The nanobody in this study covers a mostly helical surface of an HTH arsR-type domain-containing protein from Bacillota. Nonpolar side chains make up much of that surface, with a short loop and several acidic residues alongside.

Target sequence: MLEGVKIEALSRLFKVFGEPTRIKILWALNVHELCVLDICEVLDMTKSAVSHQLSTLKEAKLVKSRREGKEVYYSLDDEHVKEIFETGIVHVSHRCREGEKE

Starting nanobody: QVQLVESGGGLVQPGGSLRLSCAASGIDIDYQLVGWYRQAPGKQRELVARSFTDFITNYADSVKGRFTISRDNDKSTVYLQMNSLKPEDTAVYYCNIKEFPRRRHPTKPSWGQGTQVTVSS

Numbering runs sequentially along each chain and follows no antibody scheme. At the start, the binder's CDR2 loop lies against target Trp27, Ala28, Val31, Val42 and Leu43, while CDR1 and CDR3 meet the area around target His32 and Glu41. Each mutant is built on and compared with the parent, the best design up to that point, and all mutations are in the binder. Every structure and every effect on binding here comes from computation, not measurement.

## Mutant 1: F52L, F55T, F100I

Binder Phe52 touches target Ala28, Val31, His32 and Val42, Phe55 rests on Trp27, and Phe100 meets His32, Leu34, Asp38 and Val42. What happens when all three rings give way to smaller side chains?

Prediction: The mutant ranks lower and cannot be placed reliably on the target. Lost nonpolar surface may be the cause, though no single mutation can be blamed.

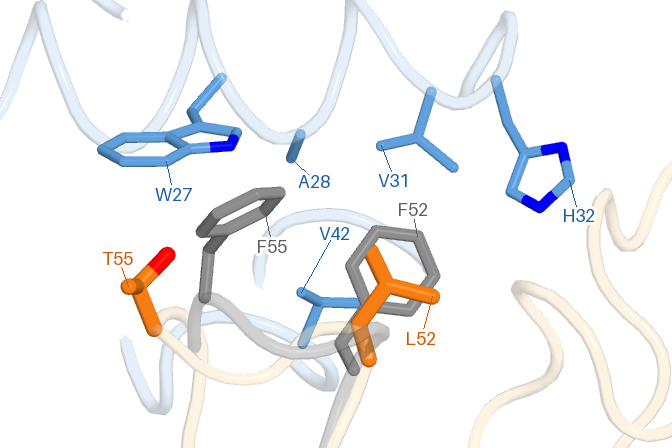
F52L and F55T near Trp27, Ala28 and Val31, with old side chains in gray, new ones in orange and target residues in blue. Throughout, dashed lines are the polar contacts of just the one model drawn; the text counts only contacts that most of the models share.

## Mutant 2: I56L, P109R

Binder Ile56 contacts target Ala28 and Leu43, while Pro109 has no lasting contact. How do leucine and arginine fare?

Prediction: Computed binding goes up, making this the parent. Leu56 also reaches target Lys24 and Trp27, and Arg109 forms a salt bridge with Glu41. Binder Arg50 gains packing against Glu41, while Lys98 and Phe100 each lose some packing. Broader nonpolar contact and the new charge pair could both contribute.

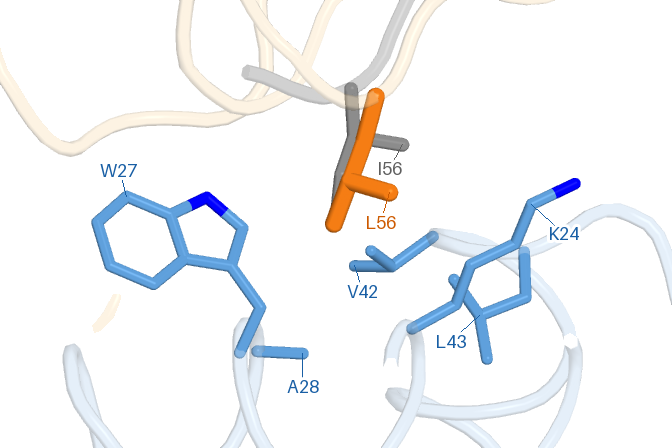
I56L beside target Lys24, Trp27, Ala28 and Leu43.

## Mutant 3: L33T, F100Y, R104Y

Binder Leu33 lies against target Glu41 and Val42, Phe100 against His32, Leu34 and Asp38, and Arg104 against Glu68. Do hydroxyl-bearing side chains suit these sites?

Prediction: The mutant ranks far lower, with no dependable bound structure. Polar groups may disturb the packing at 33 or 100, but the three effects cannot be separated.

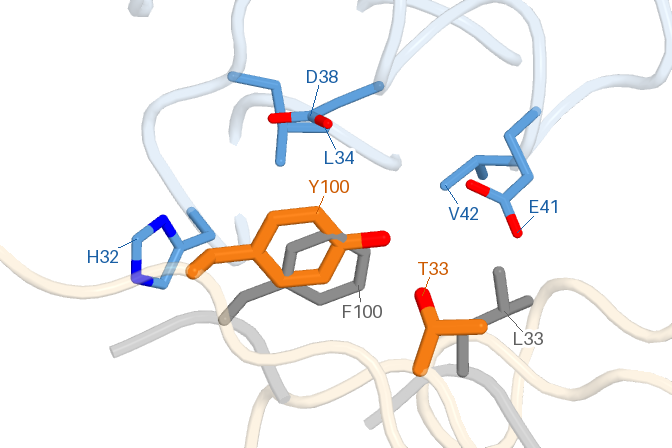
F100Y and L33T with target His32, Leu34, Asp38, Glu41 and Val42.

## Mutant 4: F100D

Binder Phe100 sits against target His32, Leu34 and Asp38. What does aspartate do here?

Prediction: This single mutation is computed to be highly unfavorable, and the complex becomes uncertain. Aspartate probably both forfeits the ring's packing and brings negative charge close to target Asp38.

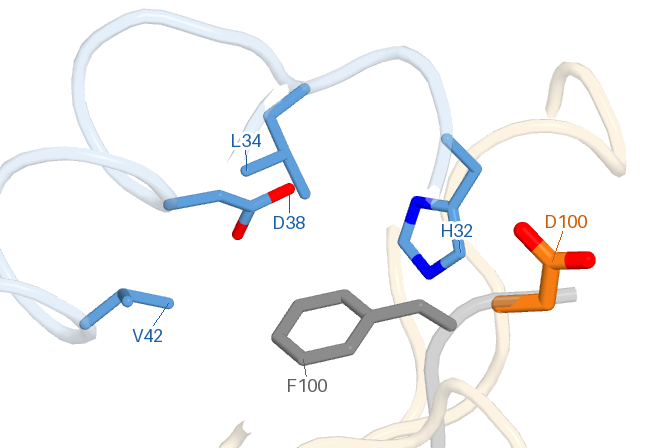
F100D near target His32, Leu34 and Asp38.

## Mutant 5: F52D

Binder Phe52 covers target Ala28, Val31, His32 and Val42. How does this patch respond to a carboxylate?

Prediction: Predicted binding is much weaker, and no convincing arrangement emerges. Alanine and valine side chains cannot replace the water a charged group gives up on burial, which likely explains the drop.

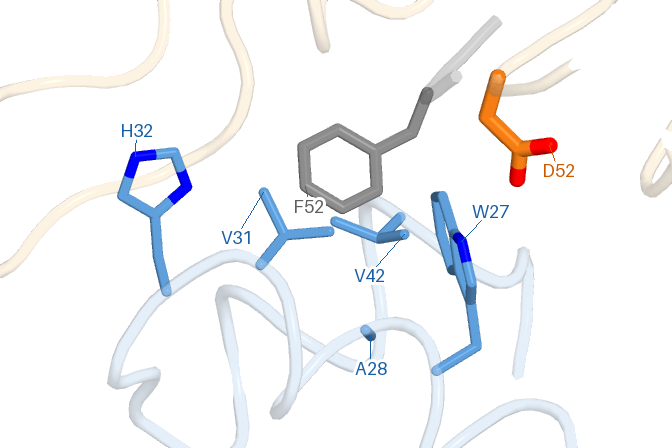
F52D among target Ala28, Val31, His32 and Val42.

## Mutant 6: Y31L, R50K, L56D

Binder Tyr31 touches target Val31 and makes a backbone hydrogen bond to His32. Arg50 pairs with target Glu41 and Asp44, and Leu56 spans Lys24, Trp27, Ala28 and Leu43. What is the net effect of changing all three?

Prediction: The combination is predicted to be neutral, so the parent stays. Leu31 preserves the tyrosine's contacts. Lys50 keeps a hydrogen bond to the Glu41 backbone and the Asp44 salt bridge, but loses the Glu41 salt bridge. Asp56 only grazes Val42 and Leu43. The contacts do not explain why these losses cost so little.

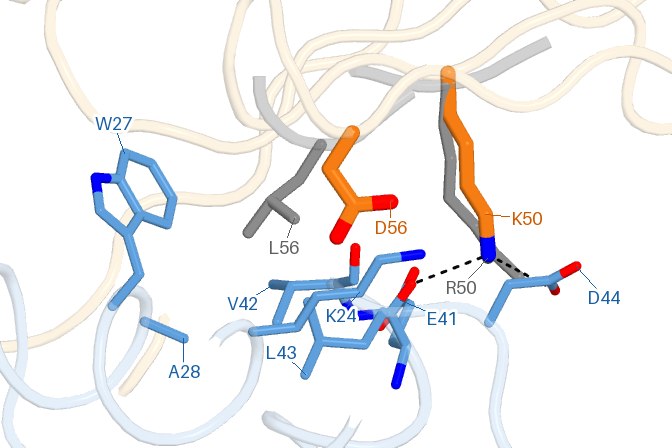
L56D and R50K with target Trp27, Glu41, Leu43 and Asp44.

## Mutant 7: L56M, K98Y, T107Y

Binder Leu56 contacts target Lys24, Trp27, Ala28 and Leu43, Lys98 forms salt bridges with Asp38 and Glu41, and Thr107 brushes Asp38. How do a methionine and two tyrosines compare?

Prediction: Computed binding goes down. Met56 retains Trp27 and Leu43, Tyr98 hydrogen-bonds to Asp38 and leans on Glu41, and Tyr107 finds target Leu37. These contacts may not repay the lost salt bridges, although the mutations are not tested separately.

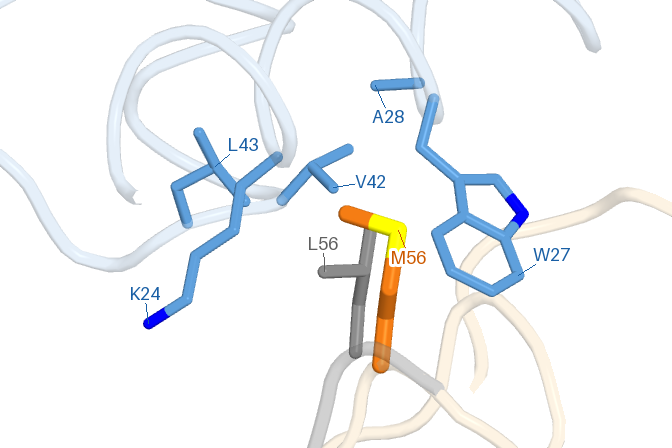
L56M near target Lys24, Trp27, Ala28 and Leu43.

## Mutant 8: F100L, R109F

Binder Phe100 meets target His32, Leu34 and Asp38, and Arg109 pairs with Glu41. What if they become leucine and phenylalanine?

Prediction: The pair is predicted to be strongly deleterious, leaving the binder's position unresolved. Losing the ring, the salt bridge or both could be responsible.

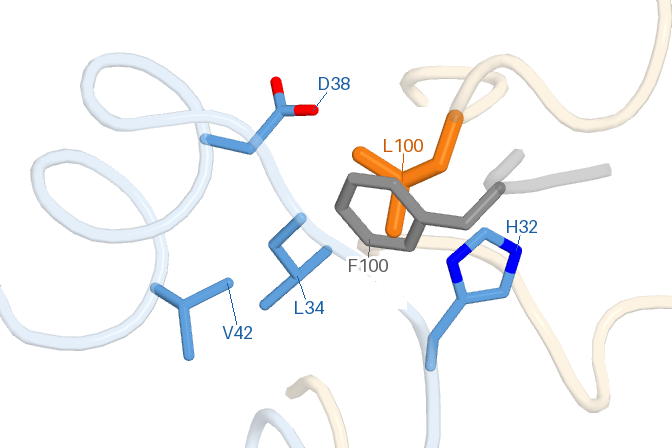
F100L beside target His32, Leu34 and Asp38.

## Mutant 9: Q32H, L33V

Binder Gln32 makes glancing contact with target His32, and binder Leu33 rests on target Glu41 and Val42. How do histidine and valine fit?

Prediction: Predicted binding is far weaker, with no trustworthy model of the complex. Valine may be too short to fill leucine's place, but the new histidine could also be at fault.

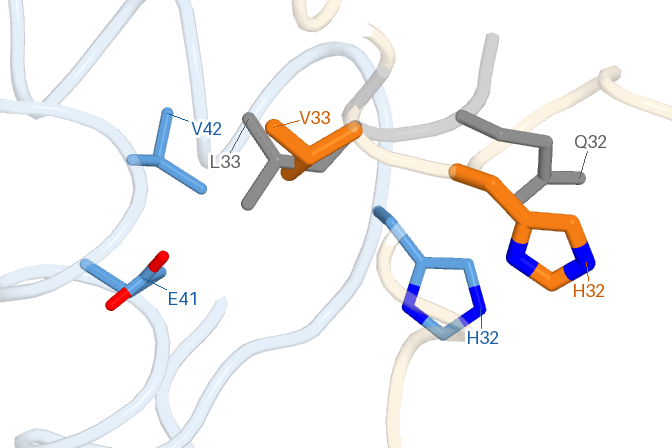
L33V and Q32H with target His32, Glu41 and Val42.

## Mutant 10: Y31L, F55Y

Binder Tyr31 contacts target Val31 and His32, and Phe55 lies on Trp27. What follows from removing one phenol and introducing another?

Prediction: The ranking is essentially unchanged, and the parent is kept. Both new residues reproduce the old contacts. The hydrogen bond from position 31 uses the backbone, which plausibly explains why it survives a different side chain.

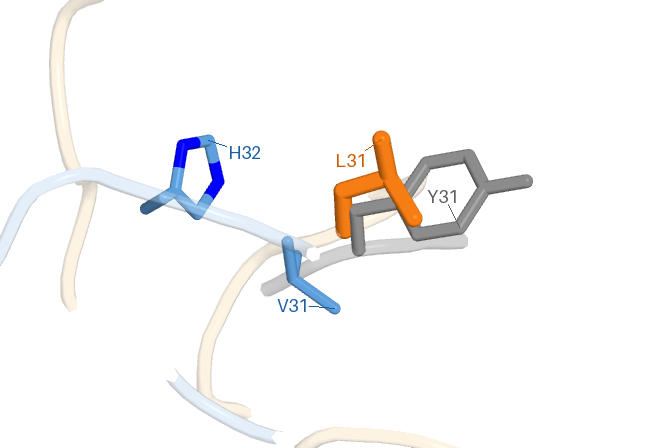
Y31L next to target Val31 and His32.

## Mutant 11: Y31A, P101Y, R103Y

Binder Tyr31 touches target Val31 and His32, whereas Pro101 and Arg103 have no persistent partners. What comes of trimming CDR1 and adding tyrosines to CDR3?

Prediction: The mutant ranks higher and becomes the parent. Tyr101 hydrogen-bonds to Glu68 and lies against both it and Tyr73, on the target's strands. Ala31 keeps only faint contact, and Tyr103 makes no stable one. Binder Phe100 regains target Val42, while Phe52 loses His32. The added strand contact is the likeliest benefit, though it is not isolated.

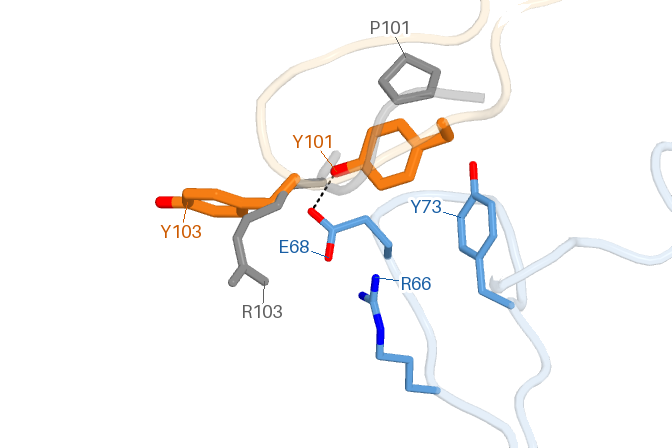
P101Y and R103Y near target Arg66, Glu68 and Tyr73, with the old binder laid onto the new pose.

## Mutant 12: F52L

Binder Phe52 now touches target Ala28, Val31 and Val42. What does leucine do on its own?

Prediction: The mutation is predicted to be beneficial and is carried forward. Leu52 has the same partners, so the contacts do not explain the gain, though a smaller hydrophobe may fit more comfortably. The drop in mutant 1 may therefore reflect its other mutations or its different parent.

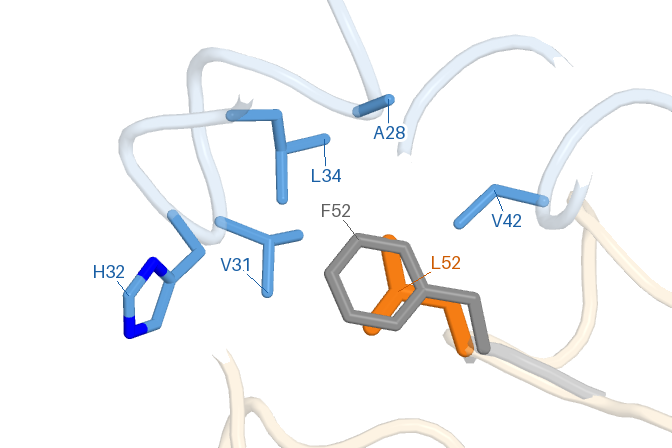
F52L against target Ala28, Val31 and Val42.

## Mutant 13: L52Y, Y101F

Binder Leu52 sits on target Ala28, Val31 and Val42, while Tyr101 engages Glu68 and Tyr73. What if 52 gains a phenol and 101 loses its hydroxyl?

Prediction: Computed binding falls sharply. Tyr52 keeps the packing and adds a hydrogen bond to target His32, and binder Ala31 and Arg104 gain polar contacts, but Phe101 no longer holds the strands. The missing hydroxyl may be decisive, or tyrosine may crowd position 52.

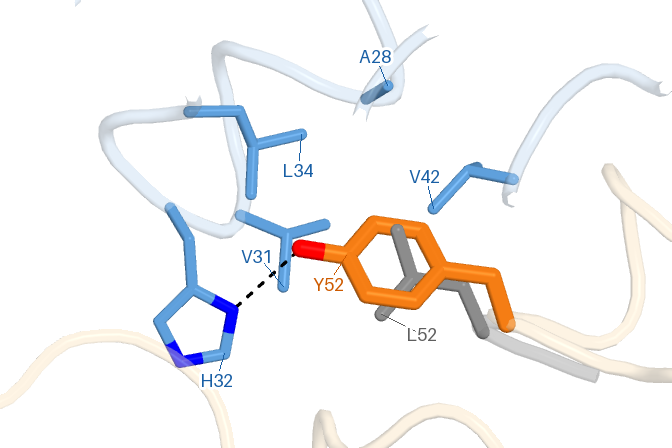
L52Y with target Ala28, Val31, His32 and Val42.

## Mutant 14: F55Q, K108R

Binder Phe55 leans on target Trp27, and Lys108 has no regular contact. How do glutamine and arginine perform?

Prediction: Predicted binding is stronger, and both mutations join the parent. Gln55 still lies on Trp27, and Arg108 finds no steady partner. Position 55 evidently needs no ring to make this contact, but the source of the gain is unclear.

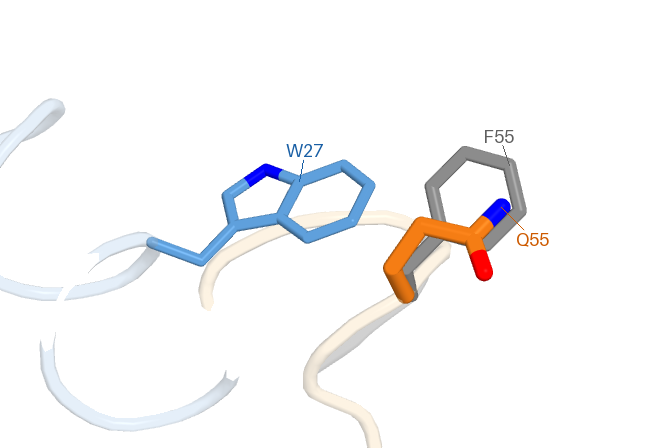
F55Q beside target Trp27.

## Mutant 15: R50T, L52F, Y101S

Binder Arg50 makes a salt bridge and a hydrogen bond with target Glu41, Leu52 covers Ala28, Val31 and Val42, and Tyr101 meets Glu68 and Tyr73. What happens with two short polar residues and phenylalanine back at 52?

Prediction: The set is computed to be unfavorable. Phe52 keeps leucine's partners, but Thr50 and Ser101 lose hold of the target, probably for lack of reach. Reversing the favorable F52L may add to the cost.

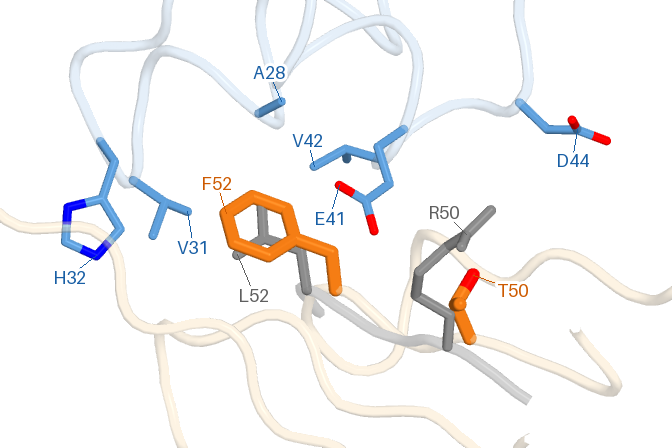
L52F and R50T with target Ala28, Val31, Glu41 and Val42.

## Mutant 16: T53I, R102S, R104G

Binder Thr53 skims target Trp27 and Val31, Arg102 grazes His32, and Arg104 has no consistent contact. What results from adding a hydrophobe and removing two charges?

Prediction: Computed binding goes up, and this mutant takes over as parent. Ile53 settles against Trp27 and Val31, while Ser102 and Gly104 change little at the interface. Better nonpolar packing is a plausible reason, though removing the arginines may matter too.

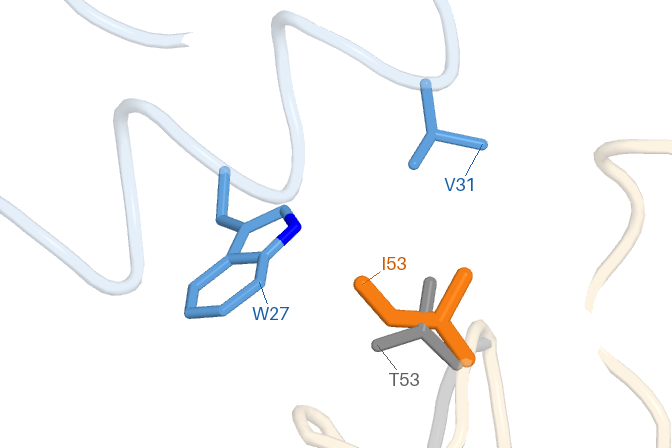
T53I against target Trp27 and Val31.

## Mutant 17: L33A

Binder Leu33 contacts target Glu41 and Val42. What does shortening it to a methyl group do?

Prediction: The mutant ranks far lower and has no reliable docked position. Leucine likely fills space at the interface or supports neighboring loops, which also fits the drops in the mutants carrying threonine or valine here.

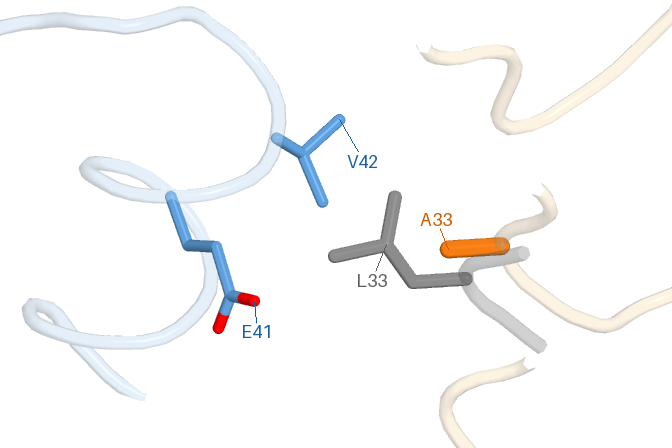
L33A near target Glu41 and Val42.

## What the target wants

Mutant 16 is the best design overall, ranking far above the start with a confidently modelled interface. It carries Y31A, F52L, T53I, F55Q, I56L, P101Y, R102S, R103Y, R104G, K108R and P109R.

Final nanobody: QVQLVESGGGLVQPGGSLRLSCAASGIDIDAQLVGWYRQAPGKQRELVARSLIDQLTNYADSVKGRFTISRDNDKSTVYLQMNSLKPEDTAVYYCNIKEFYSYGHPTRRSWGQGTQVTVSS

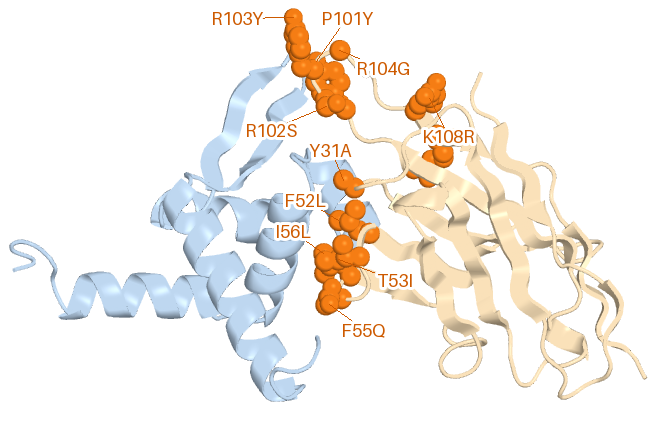
The final complex, with the target in pale blue, the binder in pale orange and side chains that differ from the start as orange spheres.

The predictions favor aliphatic side chains at binder positions 52, 53 and 56, over the target patch of Trp27, Ala28, Val31, Val42 and Leu43. The evidence is firmest for Leu52, while 56 tolerates aspartate in one combination. They also favor keeping Leu33 and Phe100, since every mutant that alters either ranks lower.

Around that core, the best design sets positive Arg50, Lys98 and Arg109 against target Glu41, with Lys98 also reaching Asp38, and extends Tyr101 to Glu68 and Tyr73. Support for these choices comes from combined mutations, so their individual worth is less certain. Binder positions 31 and 55 appear more forgiving. The clearest changes to avoid, by these predictions, are aspartate at 52 or 100 and cutting Leu33 back to alanine.